A minibinder for a Coriobacteriia universal stress protein

The site on this target, a universal stress protein from Coriobacteriia, posed a problem of mixed chemistry. Nonpolar side chains from a helix and its adjoining loop lay alongside polar and charged groups, so a binder had to cover greasy surface without stranding groups that would otherwise pair with water. The structures and outcomes described here were all computed, and none was measured.

Target sequence: MAVDKMLVAFDESEGSKKALKTASELAVANPNAHIDLVYVVPIPMLNSDQMASFQSILDLMISDGEDLLAAAASDMGDDVASRTDSLLLTGTNPASEILRLADQREYDMIVIGNRGLSGLKEYTGSVSHKVLAGAKVPVLVVK

Starting binder, a helical design of 64 residues: EFEETLRLLEEIAAVSGDDFSKEGISFVRGLIDEADKMSGDDKLNYLNSTLRLTKALLLYIKAQ

Predicted structure:
């Protein structure tokens, strides 16, 4: 089975950077491969009045996320970058947003990092754990 | 985790005393109260989103 469409969950952690590197290497090896590079901006649950009051703050958080995705894409080679789409999502539960996207689109594989930097490794990784538990397609966990 | 968010709230209060900053501080304190009712991974996600919003609030206020 060819892996032609990959979802890469990214959040600047060392694990997610390794996951992106691995997915990029897979895309170099498969010229038909496409990457959806996904960042979920973690935003608290807000009602409509709060959304209006804090719109400028939310715009800043979204703009920061867009810059994060652009920087990650710019570190890819031109060939892989040309086959990569950057997707910014928002939500209170990043794992749920990733799984919802995977249900809406047909991916051959989800690529995620295992956990964060040393010292907090066992405390981090709740997003990857939930994605692994809920995914309906192969998941590559990059350590 | 709460310690970093609380430190940022103190910094926001030191930078500005306007109504928007006060409303933002009050909102973040409410999020902290809600997080104390949570456990496990849900609490972790909520704390992370709260921290990121608080950082953005501080940056926005400093840019004014």
């Amino acid at each position: 089975m060819a892996v032609d469409k990959m979802l890469v969950a990214f959040d600047e952690s060392e694990g997610s950077k390794k996951a992106l590197k691995t997915a990029s290497e897979l895309a170099v090896a498969n010229p038909n491969a496409h990457i959806d590079l996904v960042y979920v901006v973690p935003i608290p649950m807000l009602n409509s009045d709060q959304m209006a009051s804090f719109q400028s703050i939310l715009d800043l958080m979204i703009s920061d996320g867009e810059d994060l995705l652009a920087a990650a894409a710019s570190d890819m080679g031109d060939d892989v970058a040309s086959r990569t789409d950057s997707l910014l999502l928002t939500g209170t539960n990043p794992a749920s947003e990733i799984l919802r996207l995977a249900d809406q689109r047909e991916y051959d594989m989800i690529v995620i990092g295992n956990r964060g930097l040393s010292g907090l490794k066992e405390y981090t990784g709740s997003v990857s754990h939930k994605v692994l538990a809920g995914a309906k397609v192969p998941v590559l966990v990059v350590k | 985790e709460f310690e970093e968010t609380l430190r940022l709230l103190e910094e926001i209060a030191a930078v500005s005393g306007d109504d928007f900053s006060k409303e933002g501080i009050s909102f973040v304190r409410g999020l902290i109260d809600e997080a104390d009712k949570m456990s496990g991974d849900d609490k972790l996600n909520y704390l992370n989103s709260t921290l990121r919003l608080t950082k953005a609030l501080l940056l926005y206020i400093k840019a004014q």

Each trial altered the incumbent, meaning the best design up to that point, and was compared with it. Residues belong to the binder unless they are identified as the target's.

Trial 1. F27->V was predicted to improve binding greatly, and the variant became the incumbent. In the second helix, F27 had rested against target L46, Q50 and F54. Valine kept the latter two, while L31 took up target L46 and Y46 reached target M45 and T92. The smaller side chain probably let neighboring residues settle against the target's loops.

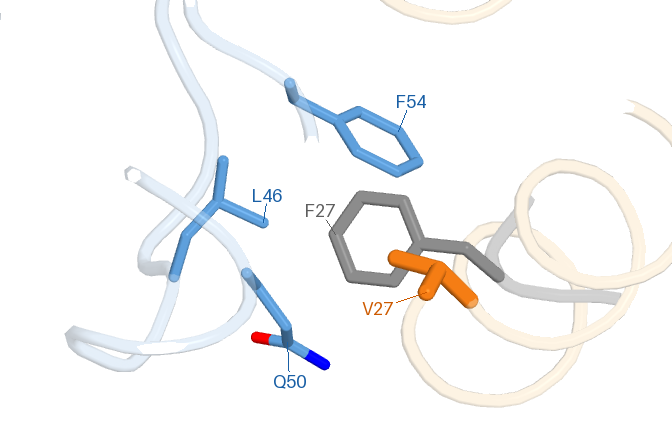
F27->V beside target L46, Q50 and F54, with the old side chain in gray, the new one in orange and target residues in blue. These views use one predicted model apiece and draw its polar contacts as dashes; the text counts only contacts that most of the models share.

Trial 2. Y60->S gave a predicted loss and was not kept. Near the end of the third helix, the tyrosine had lain against target S56 and I57, whereas serine only grazed target I57 and L60. Serine retained a hydroxyl but lacked the ring, so the cost likely came from leaving part of the target helix uncovered.

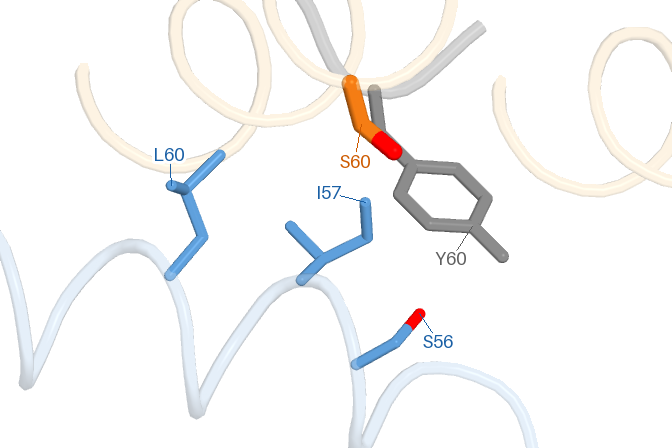
Y60->S with target S56, I57 and L60.

Trial 3. N48->Y/S49->K/R52->L was predicted to destabilize the complex severely, and the incumbent stood. In the third helix, N48 had hydrogen-bonded to target Y123, and S49 had nestled against target P42, I43 and P44. R52 had formed a salt bridge with target E12 and a hydrogen bond to target Y39, while also touching target P42. The variant could not be placed reliably on the target. Lost polar partners and crowding at position 49 were both plausible causes, but their effects could not be separated.

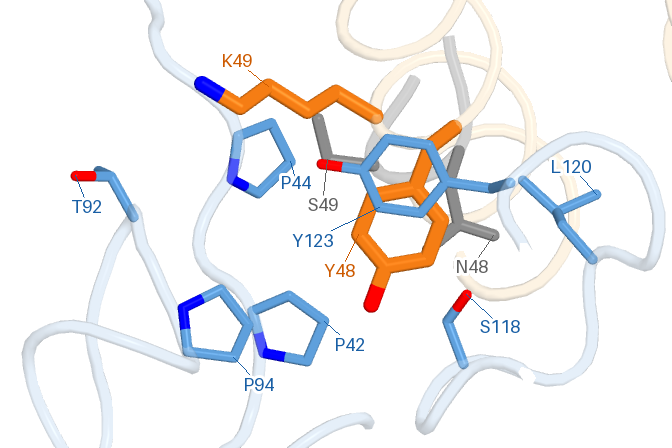
S49->K and N48->Y among target residues including P42, P44, T92 and Y123.

Trial 4. S49->W brought a large predicted loss and was discarded. Serine had fitted closely against target P42, I43 and P44, and with tryptophan no dependable binding arrangement emerged. This single change suggested that there was little room beside the two rigid prolines, even for a side chain that could bury much more nonpolar surface.

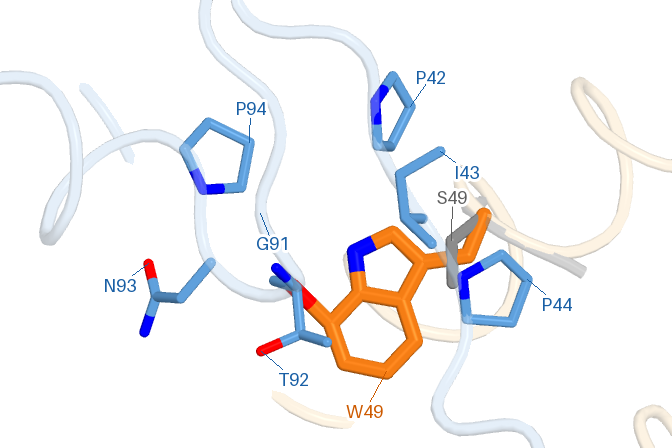
S49->W near target P42 to P44 and G91 to P94.

Trial 5. N48->V/T50->Y/L57->V was predicted to impair binding sharply and was dropped. In the incumbent's third helix, N48 had bonded to target Y123, T50 had just brushed target P44, and L57 had leaned on target I57. How the variant would sit remained uncertain. Valine could not supply the amide's hydrogen bond or match leucine's reach, and tyrosine added bulk near the target loop. Any of these could have contributed.

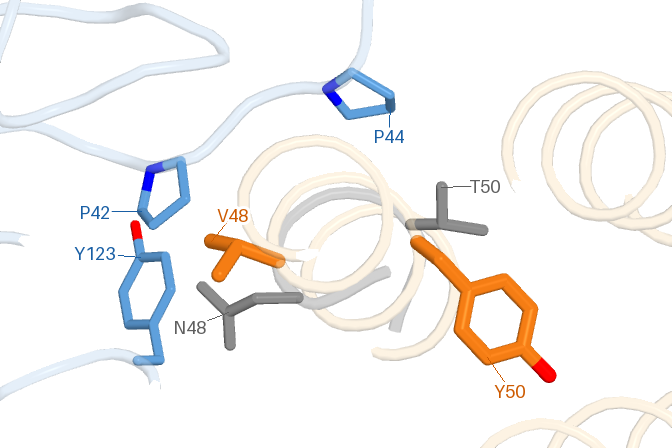
N48->V and T50->Y laid onto the earlier design's pose, with target P42, P44 and Y123.

Trial 6. F20->Q/S49->Y/L53->F produced a predicted loss, leaving the incumbent in place. In the second helix, Q20 exchanged the old contact with target I57 for one with target F54 and a hydrogen bond to the backbone of target S53. In the third, Y49 touched target P42 and P94 but gave up target I43 and P44, while F53 added target I57 and L58 to leucine's partners. The binder shifted, and among other differences L31 left target L46 and D41 no longer rested on target K130. Bulk at position 49 may have forced the shift, consistent with trial 4, although no change was isolated here.

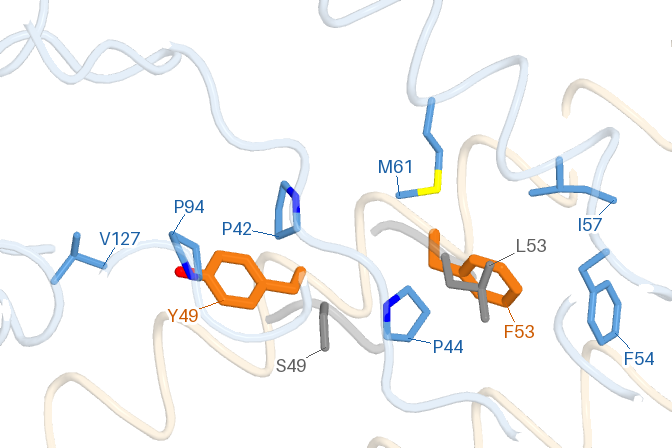
L53->F and S49->Y with target residues including P42, P44, F54, I57, M61 and P94.

Trial 7. A56->W was predicted to destabilize the complex greatly and was not carried forward. Alanine's methyl group had met target M61 from the third helix, but the tryptophan variant had no trustworthy placement. The broad, fused indole ring may have been difficult to accommodate between the two helices.

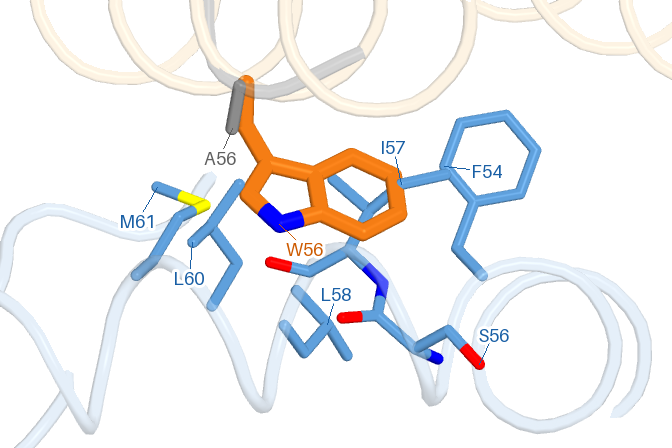
A56->W laid onto the earlier design's pose, near target residues including I57, L60 and M61.

Trial 8. D41->E left predicted binding essentially unchanged, so aspartate stayed. At the start of the third helix, both acids lay against target K130 and formed a salt bridge with it, though only aspartate hydrogen-bonded to target S126. The flexible lysine apparently accommodated either length of acidic side chain.

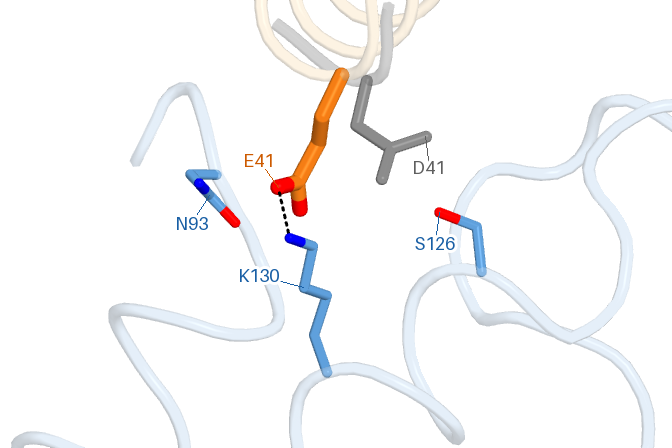
D41->E with target N93, S126 and K130.

Trial 9. L53->S caused a large predicted loss and was set aside. From the middle of the third helix, leucine had touched target P44, F54 and M61, spanning the target's loop and helix. With serine, the complex could not be modelled with confidence. A short polar group probably left this hydrophobic hollow unfilled.

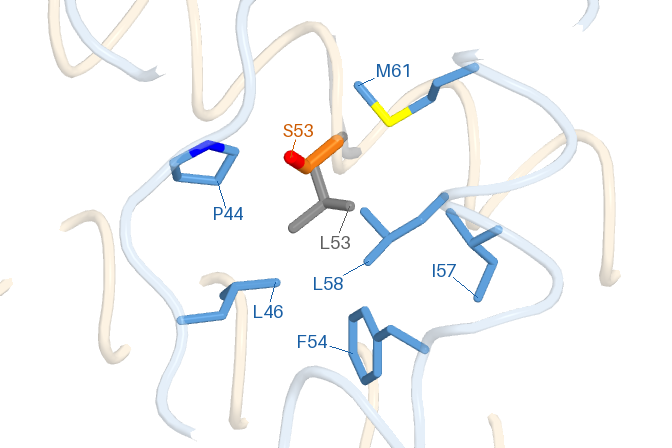
L53->S laid onto the earlier design's pose, with target P44, L46, F54, I57, L58 and M61.

Trial 10. R52->K made no appreciable difference to predicted binding, and arginine was retained. Lysine still lay against target P42 but lacked the salt bridge to target E12 and the hydrogen bond to target Y39. Elsewhere, L51 picked up target L120. Arginine's polar links thus seemed dispensable, at least with another long, positive side chain in its place.

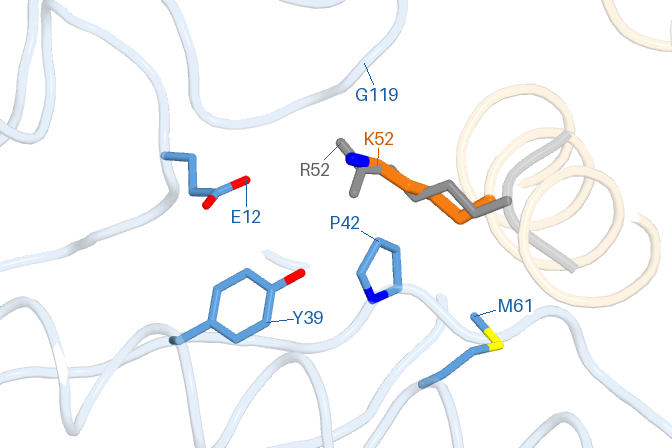
R52->K with target E12, Y39, P42, M61 and G119.

Trial 11. L53->F was predicted to stabilize the complex and joined V27 in the new incumbent. Phenylalanine preserved the contacts with target P44, F54 and M61 and extended to target I57 and L58. E23 traded a hydrogen bond to target S53 for contact with target F54, while L31 lost target L46 and N45 lost target N93. Fuller occupation of the hollow appeared to outweigh those losses. The result also suggested that the setback in trial 6 had come from the accompanying changes.

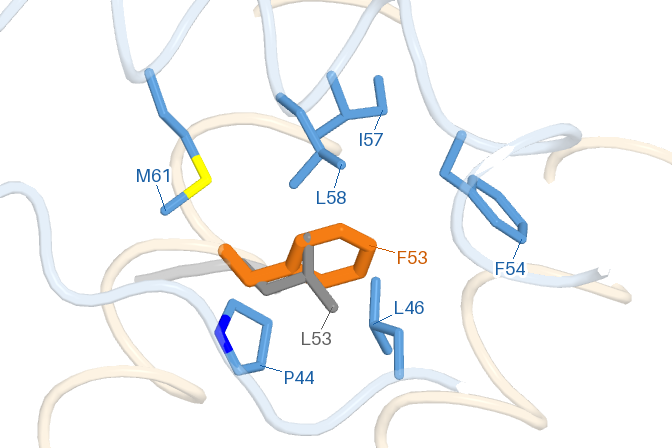
L53->F among target P44, L46, F54, I57, L58 and M61.

Trial 12. L44->F/F53->Y/L57->V was predicted to impair binding severely, and the incumbent held. Along the third helix, L44 had met target Y123, F53 had filled the hollow, and L57 had covered target I57. No reliable arrangement was found for the variant. Burying a tyrosine hydroxyl among nonpolar groups could have been costly, and L57->V had also featured in the large predicted loss of trial 5. Neither suspicion was tested separately, nor was the ring at position 44.

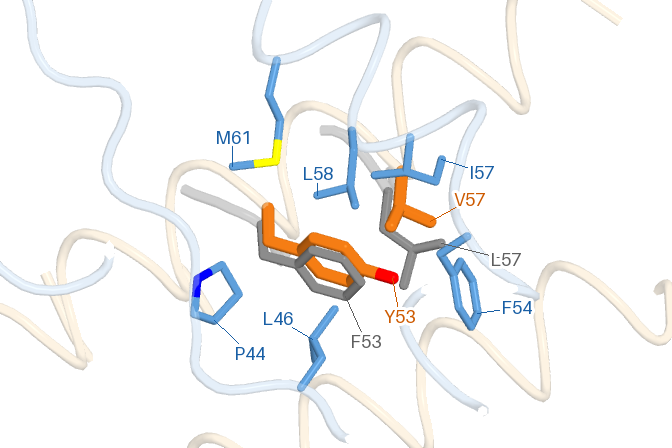
F53->Y and L57->V with target P44, L46, F54, I57, L58 and M61.

Trial 13. R52->A led to a large predicted loss, so the variant was passed over. Alanine still touched target P42 but could not reproduce arginine's links to target E12 and Y39. The binder moved: F20 left target F54 and met target L60, V27 lost target Q50, and D41 lost its hydrogen bond to target S126. Since lysine had been tolerated without those links, length or positive charge may have helped to seat this incumbent.

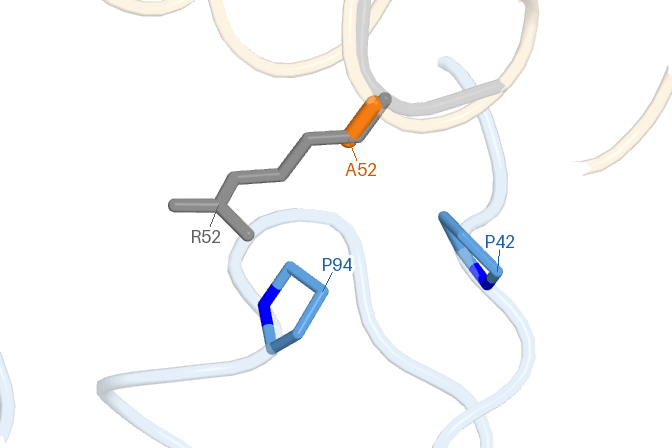
R52->A with the old binder laid onto the new pose, beside target P42 and P94.

Trial 14. E1->M/R52->A/L59->K yielded a predicted gain, and all three changes entered the incumbent. At the amino terminus, E1 had lacked a steady partner, whereas methionine lay against target E122. In the third helix, L59 had only skimmed target L60, but lysine rested on it and formed a salt bridge with target D64. A52 made only glancing contact with target P42 and M61. L31 regained target L46 and N45 met target T92 and N93, although N48 lost its hydrogen bond to target Y123. Given trial 13, one or both of the other changes presumably offset the removal of arginine. Lysine's hydrocarbon stem and charged tip suited the neighboring leucine and aspartate, but its share was not isolated.

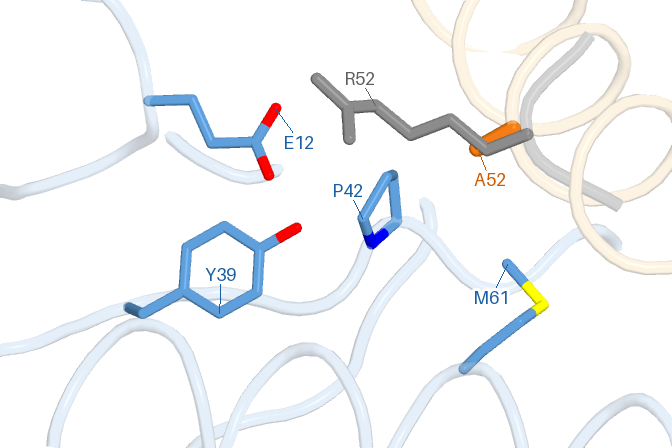
R52->A with target E12, Y39, P42 and M61.

Trial 15. N45->D was predicted to be about neutral and was not adopted. Early in the third helix, asparagine had touched target T92, N93 and Y123 and hydrogen-bonded to target Y123 and K130. Aspartate hydrogen-bonded to target N93 and Y123 and made a salt bridge with target K130. The cost of removing water from a charged group may have cancelled the benefit of the new ion pair.

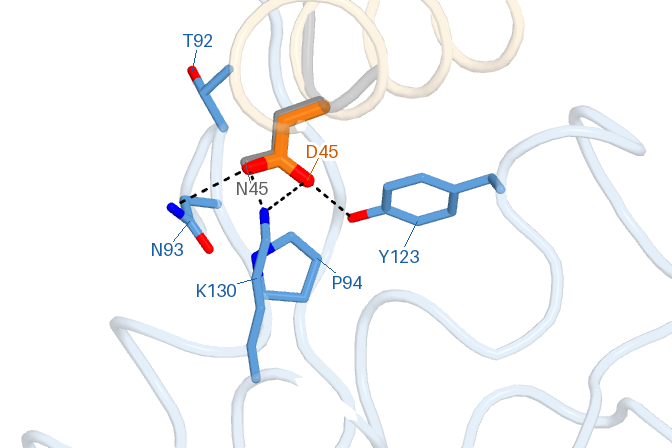
N45->D with target T92, N93, P94, Y123 and K130.

Trial 16. A56->Y left the predicted stability of the complex about level, and alanine remained. Where alanine had met only target M61, tyrosine also reached target L60 and D64, hydrogen-bonding to the latter. However, F53 lost target L46 and M61, and L31 also lost target L46, so the new contacts seemed to come at the expense of existing ones. Size alone therefore did not explain trial 7. Ring shape, the hydroxyl or the different incumbent could have mattered.

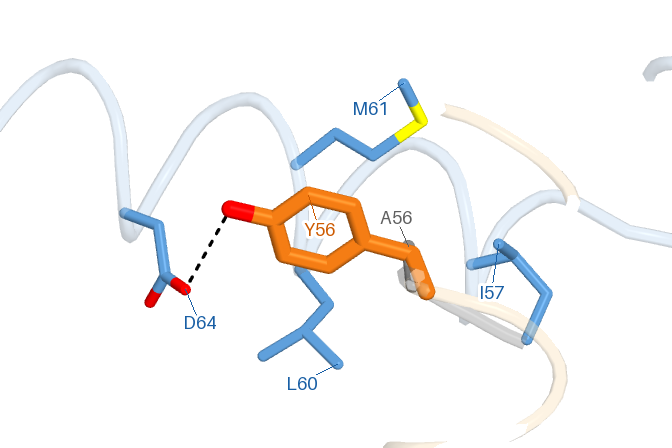
A56->Y with target I57, L60, M61 and D64.

Trial 17. M1->Y was predicted to impair binding, and methionine was kept. The terminal side chain switched from target E122 to target L120. An aromatic ring against leucine is ordinarily a reasonable pairing, so the contacts did not explain this result.

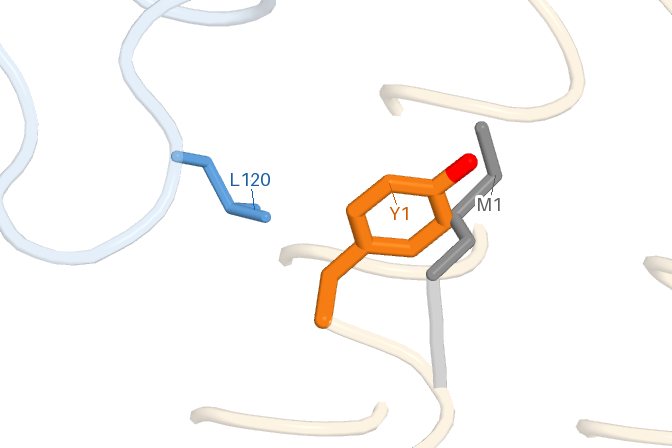
M1->Y with the old binder laid onto the new pose, beside target L120.

Trial 18. E23->Q brought neither a clear predicted gain nor a loss, and the incumbent stayed. In the second helix, glutamate had lain against target F54. Glutamine touched it only lightly, and F53 lost target L46. The charge at position 23 appeared to matter little, in keeping with its lack of a salt bridge to the target.

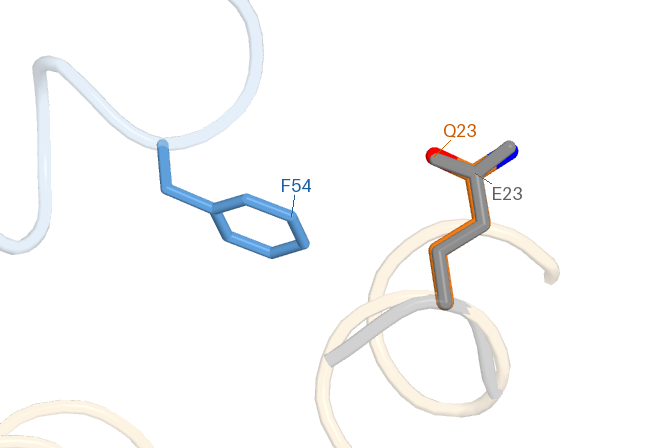
E23->Q beside target F54.

The best design overall was the incumbent from trial 14, carrying E1->M/F27->V/R52->A/L53->F/L59->K. It was predicted to bind far better than the starting design, and its interface was modelled with confidence.

Final sequence: MFEETLRLLEEIAAVSGDDFSKEGISVVRGLIDEADKMSGDDKLNYLNSTLAFTKALLKYIKAQ

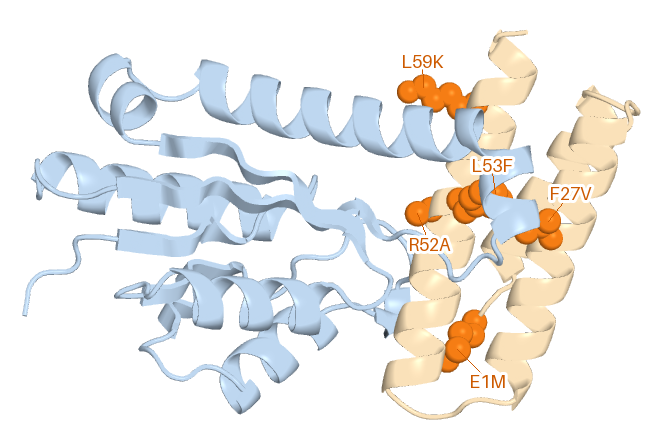
The whole final complex, with the target in pale blue, the binder in pale orange and the side chains that differ from the start as orange spheres.

The predictions favored a nonpolar center built around position 53, where phenylalanine outperformed leucine against target P44, L46, F54, I57, L58 and M61. Beside it, they strongly preferred compact valine to phenylalanine at position 27, and they preferred tyrosine to serine at position 60. F20, L31 and L57 completed this hydrophobic face, though none was varied alone. Small serine suited position 49 against the target's prolines, while position 56 accepted alanine or tyrosine.

Around that center, the favored design offered an acid at position 41 toward target K130 and a hydrogen-bonding asparagine at position 45, where aspartate served about equally well. M1 and K59 faced target E122 and D64, respectively. Position 52 called for arginine or lysine in the earlier designs, and alanine was favored only in the company of M1 and K59. The predictions argued against bulk at position 49, tryptophan at 56, serine at 53 or 60 and tyrosine at 1, and an added hydrogen bond or salt bridge did not by itself ensure a predicted gain.